The target is a GIY-YIG domain-containing protein from Sediminicola.

Target sequence: MPFVYIIKSIKDDSFYIGKTFDLEQRLMYHNTVELNEGSSKSGIPWEYYFTMEVKSYFLAGKLEKHLKEVYSEQYCSDLVKYPEISQKLIEKYS

Starting binder, a 73-residue minibinder: SDLEGVTVADIQEMAEDMAMTILLRAYFRVVRANKGPGLVRRVARRLFKKSTRGAKRAIKRLADKLEAALARQ

Structure prediction before any mutation:
């Protein structure tokens, strides 16, 4: 079952938005200095800030793109505070 | 629908992310659960055999990276 996620850096409070088939393994990847060669390397360590399970990888892709386009710290906070936002996003992109 | 506008590149990305998920599970089982280092290579061979031509390069590159990381453990 695929997920869209947001992680927040414990080091510098930055955010990273992604999608995965496995939340646990993807977070471990982000936090493994030896394996991480991406933009999230500088922010290690990370923890999950927001996650949403979706029915397909392609829906996860559409939602990931949307979140990156409208990203702000306030929007990320609102996603956690108001569950109806993600529910409406799923309806819109389904 | 969620399938509207899906491209060949999207399907390729999905296959690569699925392979990455499976390979990382094997890698962390070796690191955390004292499984032998050959597990990553065996899983990579299975994924390589069953994958599309485009995904094969990504699988090999990731598997080589993971095996190199294990060798440094």
């Amino acid at each position: 079952m695929p997920f869209v996620y947001i992680i927040k850096s414990i080091k510098d409070d930055s955010f990273y938005i992604g999608k995965t088939f496995d939340l646990e393994q993807r977070l471990m990847y982000h936090n493994t200095v030896e394996l991480n060669e991406g933009s999230s390397k500088s922010g290690i360590p990370w923890e999950y800030y927001f996650t949403m399970e979706v029915k397909s990888y392609f829906l996860a892709g559409k939602l990931e793109k949307h979140l990156k386009e409208v990203y702000s710290e306030q929007y990320c906070s609102d996603l956690v505070k108001y569950p109806e936002i993600s529910q409406k996003l799923i309806e819109k992109y389904s | 629908s969620d399938l509207e506008g899906v491209t060949v590149a999207d399907i390729q990305e999905m296959a690569e992310d699925m392979a990455m998920t499976i390979l990382l599970r094997a890698y962390f089982r070796v690191v955390r659960a004292n499984k032998g280092p050959g597990l990553v290579r065996r899983v990579a061979r299975r994924l390589f055999k069953k994958s599309t031509r485009g995904a094969k390069r990504a699988i090999k590159r990731l598997a080589d990276k993971l095996e190199a990381a294990l060798a440094r453990q």

The structures are computer models and the binding effects are predictions made by scoring those modelled interfaces; nothing here is measured.

The first candidate carries a single change, D17->E, in the middle of helix 1. As for D17->E, the binder is predicted to end up binding about as well as before. In the parent, D17 lies against the target's F21 and Y57, pairs its negative charge with the target's R26 and hydrogen-bonds to Y57. E17 keeps the two aromatic neighbors and the salt bridge but gives up the hydrogen bond, while the binder's E13 picks up one to the same Y57. The likely reason for the even result is that the acid survives the swap, and with it the pairing to R26. The parent stays as it is.

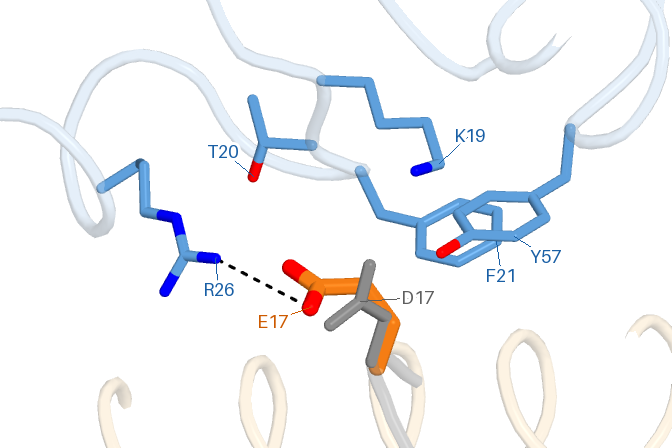
D17->E beside the target's K19, T20, F21, R26 and Y57, with the old side chain in gray, the new one in orange and the target in blue. Only one of the repeated predictions is pictured each time, with dashes for its possible hydrogen bonds; some don't hold up in repeat predictions, and the text doesn't count them.

The next candidate joins two changes, I11->F on helix 1 and L66->A on helix 2. When I11->F and L66->A are applied together, contact with the target should strengthen. I11 already covers the target's F58, and F11 covers it too, now as one aromatic ring against another. L66 rests on the target's L35 in the parent; A66 is too small to do much there, but the binder's L62 moves onto L35 and A69 onto the target's E34. Some contacts go as well, among them M20 against Y29 and T21 against F21. A larger aromatic surface over F58 plausibly helps, but the two changes arrive together and their shares can't be told apart. Both carry forward, and this candidate becomes the parent.

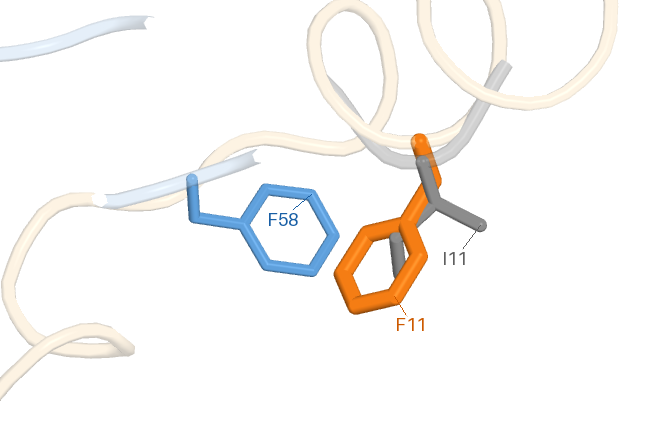
I11->F against the target's F58.

K65->R follows, on helix 2. Affinity after K65->R is predicted to stand level with that of the running best. K65 lies along the target's L35 and E37 and forms a salt bridge with E37. R65 does all of this and adds side-chain hydrogen bonds to the backbone of the target's E34 and L35, though it also comes close to the target's K41, which carries the same charge. Since one positive side chain replaces another, the main pairing is kept; the new hydrogen bonds bring no predicted gain, perhaps because the nearby lysine offsets them. The parent keeps K65.

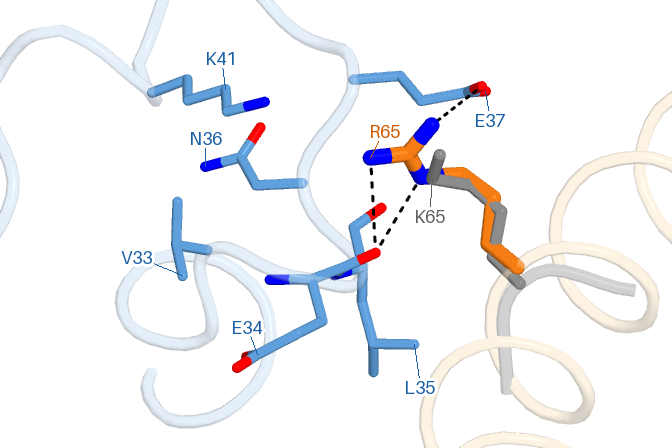
K65->R near the target's V33, E34, L35, N36, E37 and K41.

Two neighbors in the loop ahead of helix 1 change next: D2->E and L3->F. Judged against the running best, D2->E with L3->F is expected to confer no change in binding to the target. D2 is busy in the parent, with a hydrogen bond to the target's S56, contact with L59 and a backbone hydrogen bond to K62. E2 loses all of that and only grazes the surface. F3, like L3, sits against the target's F58. It may be that the larger hydrophobic side chain at position 3 makes up for what position 2 loses, but the pair can't show this. Neither change is kept.

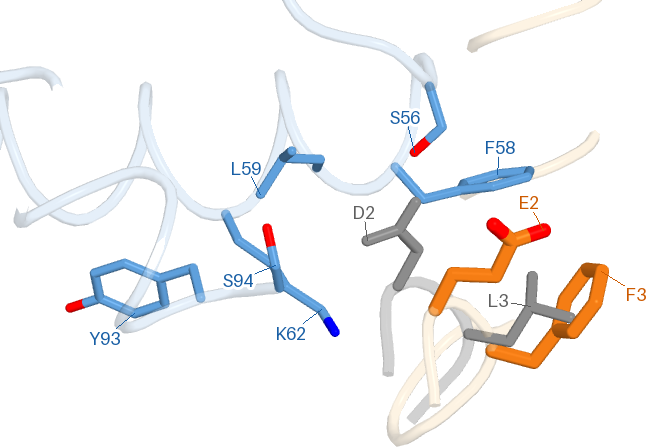
D2->E and L3->F near the target's S56, F58, L59, K62, Y93 and S94.

The next candidate pairs D10->R, near the start of helix 1, with R72->M, near the end of helix 2. As for D10->R and R72->M, the binder is predicted to end up binding worse. Residue 10 touches the target's F58 before and after. The differences appear in the loop: S1 and D2 both lose their backbone hydrogen bonds to the target's K62, and D2 loses its bond to S56. R72 has only a glancing contact with the target's E34, and M72 has none. Reversing the charge at position 10 could disfavor the loop's approach to the positively charged K62, though the second change leaves the blame open. The parent stands.

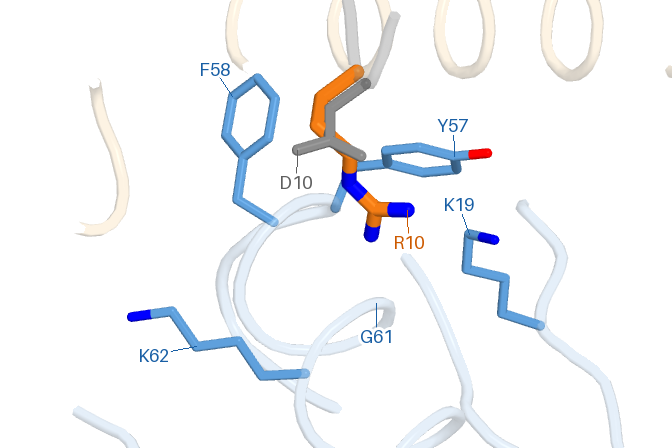
D10->R near the target's K19, Y57, F58, G61 and K62.

Position 10 comes up again, alone, as D10->V. When D10->V is applied, contact with the target should weaken, and by a large margin. V10 still rests on the target's F58, so the direct contact looks intact. Yet the same three loop bonds disappear: S1 and D2 to K62 through their backbones, and D2 to S56. Valine is neutral, so a reversed charge isn't needed to do harm. The shared factor in the two candidates is the missing acid, which suggests that D10 helps hold the loop in place. D10 stays.

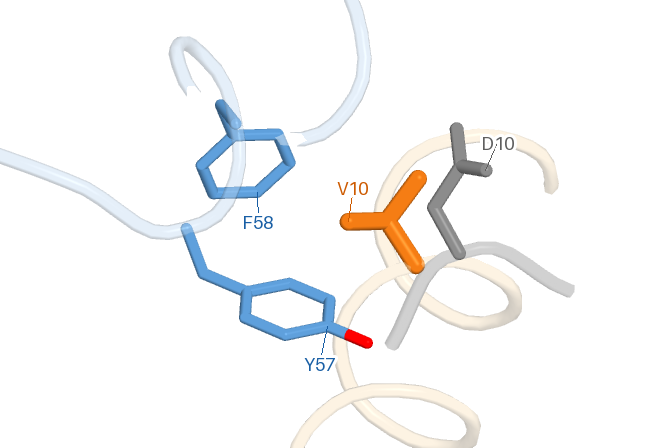
D10->V near the target's Y57 and F58.

Helix 1 then takes two changes one turn apart, M14->I and D17->V. Affinity after M14->I and D17->V is predicted to stand far below that of the running best. M14 spans the target's F21, Y57 and F58; I14 keeps Y57 and F58 but drops F21. V17 still lies against F21 and Y57, but without the hydrogen bond that D17 makes to Y57. Further off, E4 loses its backbone bond to K62, E13 its contact with Y57, and R25 its contact with D22. Valine can't supply the charge or hydrogen bonding of an acid, and D17->E, which keeps both abilities, costs nothing measurable in the predictions. Still, M14->I may share the blame. The parent keeps M14 and D17.

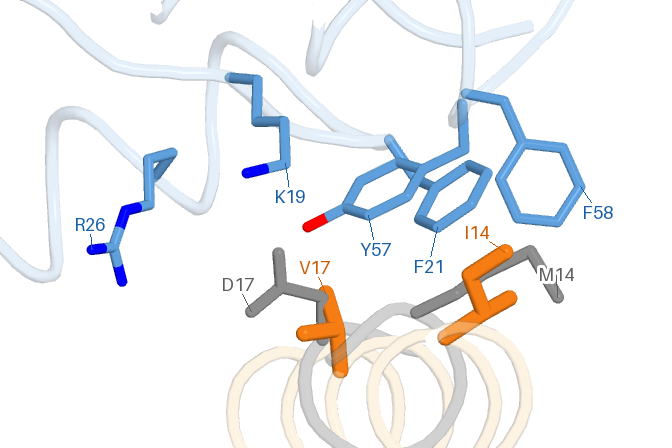
M14->I and D17->V near the target's K19, F21, R26, Y57 and F58.

L62->Q replaces a hydrophobic side chain with a polar one on helix 2. Judged against the running best, L62->Q is expected to confer improved binding to the target. L62 rests on the target's L35; Q62 touches nothing on the target. Helix 2 also gives up the salt bridge from R61 to the target's E37 and K65's contacts with L35 and E37. In return, R41 forms a salt bridge with the target's E34, and on helix 1 T21 meets F21 and L24 meets Q25. The gain therefore can't come from a contact made by Q62 itself. A polar side chain is easier to leave facing water than leucine, which may contribute, but the contacts explain the result only in part. L62->Q carries forward, and this candidate is the new parent.

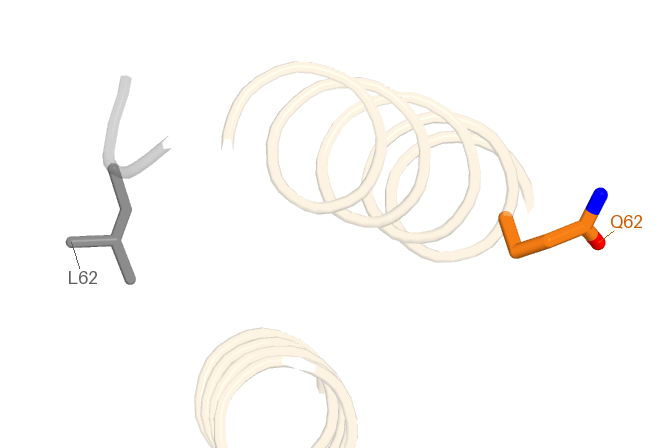
L62->Q, with the old binder laid onto the new pose and no target residue near enough to draw.

D17->E now returns on the new parent, together with K65->R. As for D17->E and K65->R, the binder is predicted to end up binding about as well as before. D17 touches the target's F21 and Y57 and hydrogen-bonds to Y57. E17 trades that bond for one to T20, and adds contact with T20 and a salt bridge with R26. Position 65 no longer reaches the target in this parent, as lysine or as arginine, although R45 gains a side-chain hydrogen bond to the backbone of E34. Both changes preserve charge, which fits the even result. The parent is unchanged.

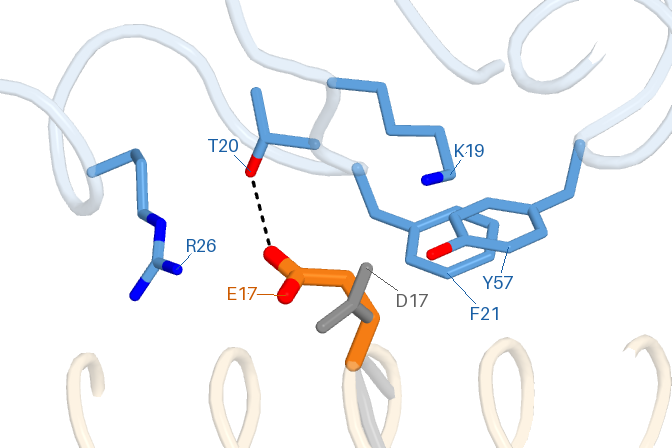
D17->E near the target's K19, T20, F21, R26 and Y57.

The loop is revisited with L3->Y. When L3->Y is applied, contact with the target should persist unchanged. L3 sits on the target's F58, and Y3 takes the same place, while its neighbor D2 gains contact with S56. Leucine and tyrosine both offer a hydrophobic surface to F58, which probably explains why the swap is tolerated. The parent keeps L3.

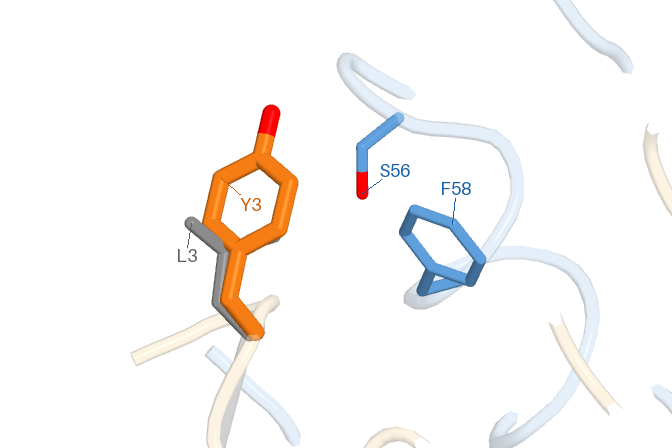
L3->Y near the target's S56 and F58.

R32->W lies farther along helix 1. Affinity after R32->W is predicted to stand far below that of the running best. Neither R32 nor W32 makes a lasting contact with the target, and the one listed loss is distant: E13 no longer lies against Y57. That is little to set against so large a drop, and the contacts don't explain it. The change does swap a charged side chain for a bulky aromatic one, but how that does its damage remains open. R32 stays.

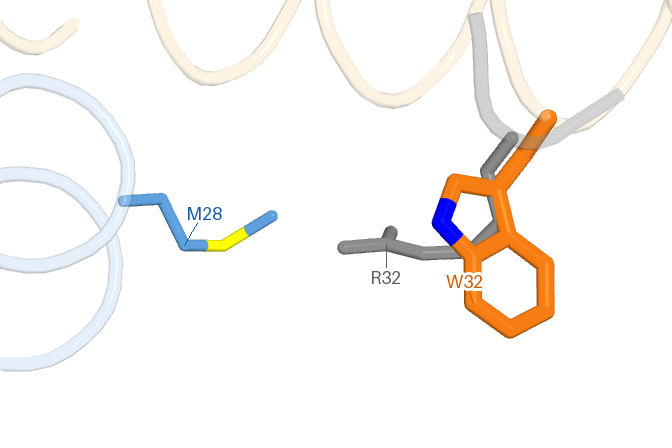
R32->W near the target's M28.

The next candidate combines V8->P and E13->D, both on helix 1. Judged against the running best, V8->P with E13->D is expected to confer much diminished binding to the target. Position 8 doesn't touch the target with either residue. E13 pairs with the target's K19 and lies against Y57, with the like-charged E64 close by; D13 keeps the pairing and the contact and adds a hydrogen bond to Y57. The direct contacts thus look no poorer. Proline fits badly within most helices, so V8->P may disturb the helix that carries much of the interface, but this pair alone can't confirm it. The parent holds.

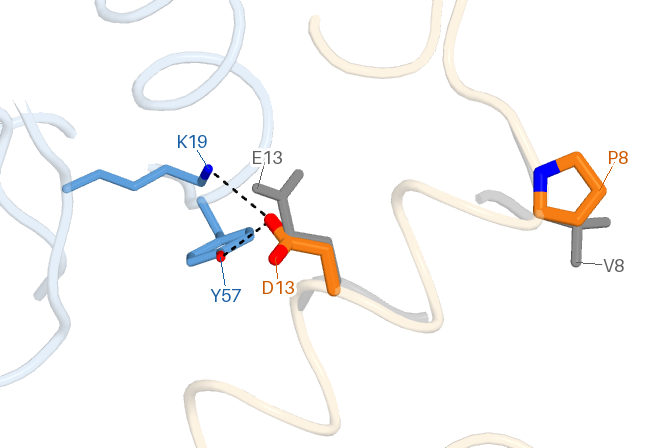
V8->P and E13->D near the target's K19 and Y57.

E13->D appears again, this time with K65->R. As for E13->D and K65->R, the binder is predicted to end up binding about as well as before. D13 again keeps its salt bridge with the target's K19 and its place against Y57, and gains the hydrogen bond to Y57. Position 65 stays clear of the target. A shorter acid still answers the lysine, so E13->D seems tolerable, which shifts suspicion for the previous candidate toward V8->P. Neither change is adopted.

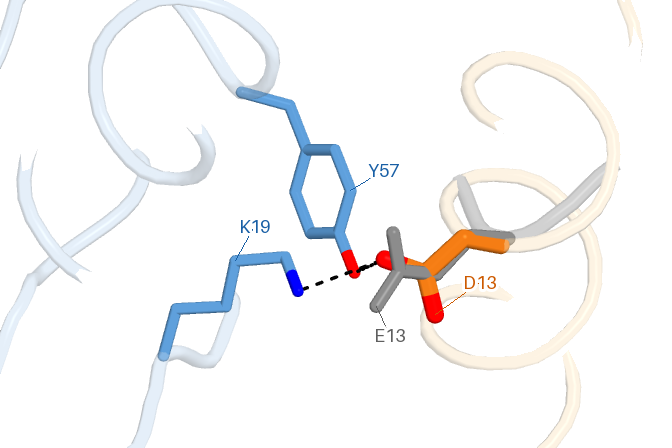
E13->D near the target's K19 and Y57.

L3->Y and D17->E, each seen before, now come together. When L3->Y and D17->E are applied, contact with the target should persist unchanged. Y3 covers F58 as L3 does, and D2 again gains contact with S56. E17 exchanges the hydrogen bond to Y57 for one to T20, and gains the salt bridge with R26. The added contacts bring no predicted advantage, even in combination. The parent keeps L3 and D17.

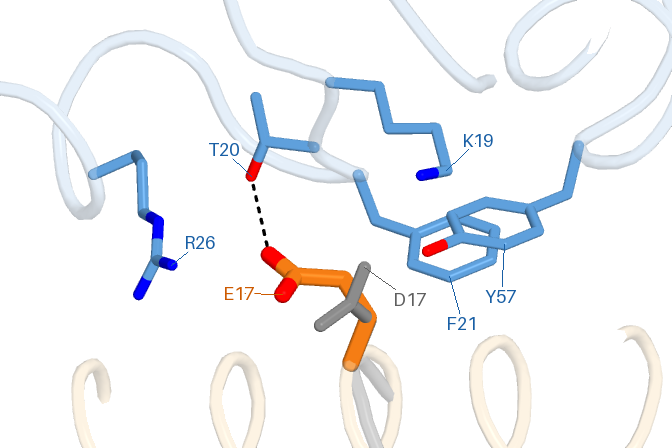
D17->E, from the candidate that also carries L3->Y, near the target's K19, T20, F21, R26 and Y57.

M20->V, on helix 1, is joined by K65->R. Affinity after M20->V and K65->R is predicted to stand level with that of the running best. M20 makes only marginal contact with the target's R26, and so does V20. T21 loses its contact with F21, apparently without consequence. With so little resting on position 20, a smaller hydrophobic side chain has little to lose. The parent is retained.

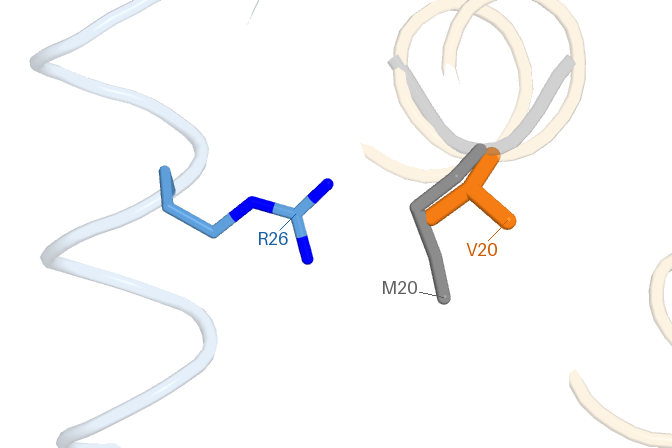
M20->V near the target's R26.

K65->R is then taken alone on the current parent. Judged against the running best, K65->R is expected to confer no change in binding to the target. Neither side chain reaches the target, and the positive charge is the same, so an even result is unsurprising. K65 remains.

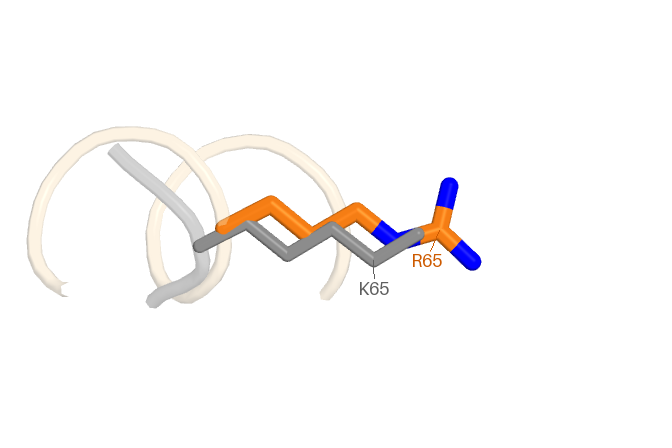
K65->R on helix 2, with no target residue near enough to draw.

L24->I reshapes a hydrophobic side chain on helix 1. As for L24->I, the binder is predicted to end up binding worse. L24 and I24 both lie against the target's Q25 and Y29, but the surroundings shift: T21 leaves F21 and F28 leaves Y29, while M20 gains Y29 and R32 gains M28. Isoleucine is as hydrophobic as leucine but differently shaped, so fit rather than polarity may be the issue. The parent keeps L24.

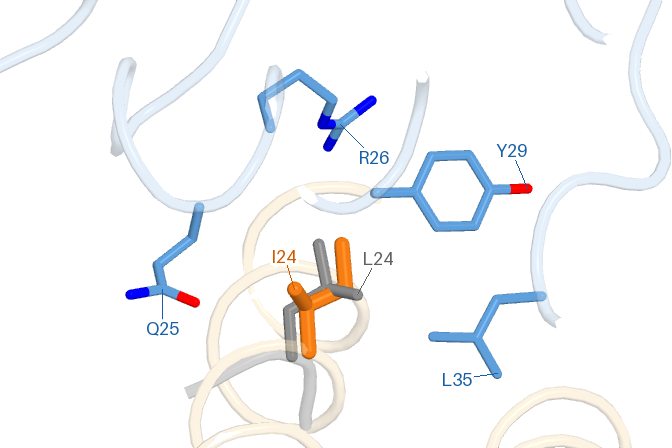
L24->I near the target's Q25, R26, Y29 and L35.

The best design overall is the parent that carries I11->F, L66->A and L62->Q, and its predicted binding is far better than that of the starting binder.

Final sequence: SDLEGVTVADFQEMAEDMAMTILLRAYFRVVRANKGPGLVRRVARRLFKKSTRGAKRAIKRQADKAEAALARQ

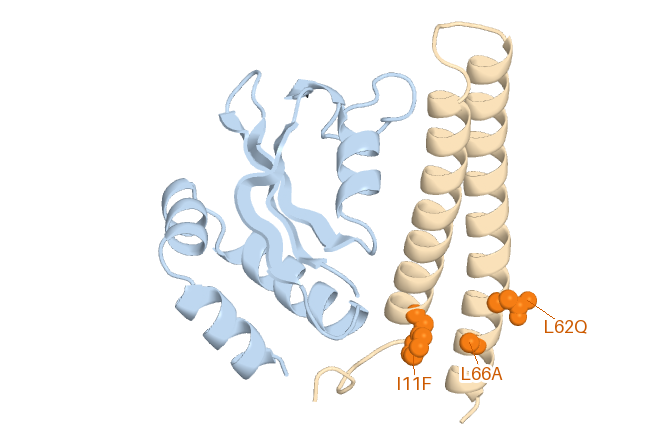
The whole final complex, with the target in pale blue, the binder in pale orange and the side chains that differ from the start as orange spheres.

What the predictions favor for this target is a first helix and leading loop that cover its aromatic patch while matching its charges. F58 wants hydrophobic cover from positions 3, 6, 11 and 14; leucine, tyrosine and probably phenylalanine all serve at 3, and phenylalanine at 11 belongs to an improved pair. Position 10 should stay aspartate, since both replacements lose the loop's bonds to K62 and S56. Positions 13 and 17 want an acid, aspartate or glutamate, to answer K19 at the first and to bond with Y57 or its neighbors at the second. Leucine is the better choice at 24, against Q25 and Y29. R25 pairs with D22, and F28 covers M28 and Y29, though neither is varied here.

On helix 2, positive side chains at 41 and 49 face the acids E34 and E37, while Y27 and F48 cover L35. Position 65 accepts lysine or arginine equally, and glutamine is preferred to leucine at 62. The predictions advise against tryptophan at 32, for reasons the contacts don't reveal, and against the M14->I and D17->V pair. They also make proline at 8 a poor bet, though it is only seen alongside E13->D.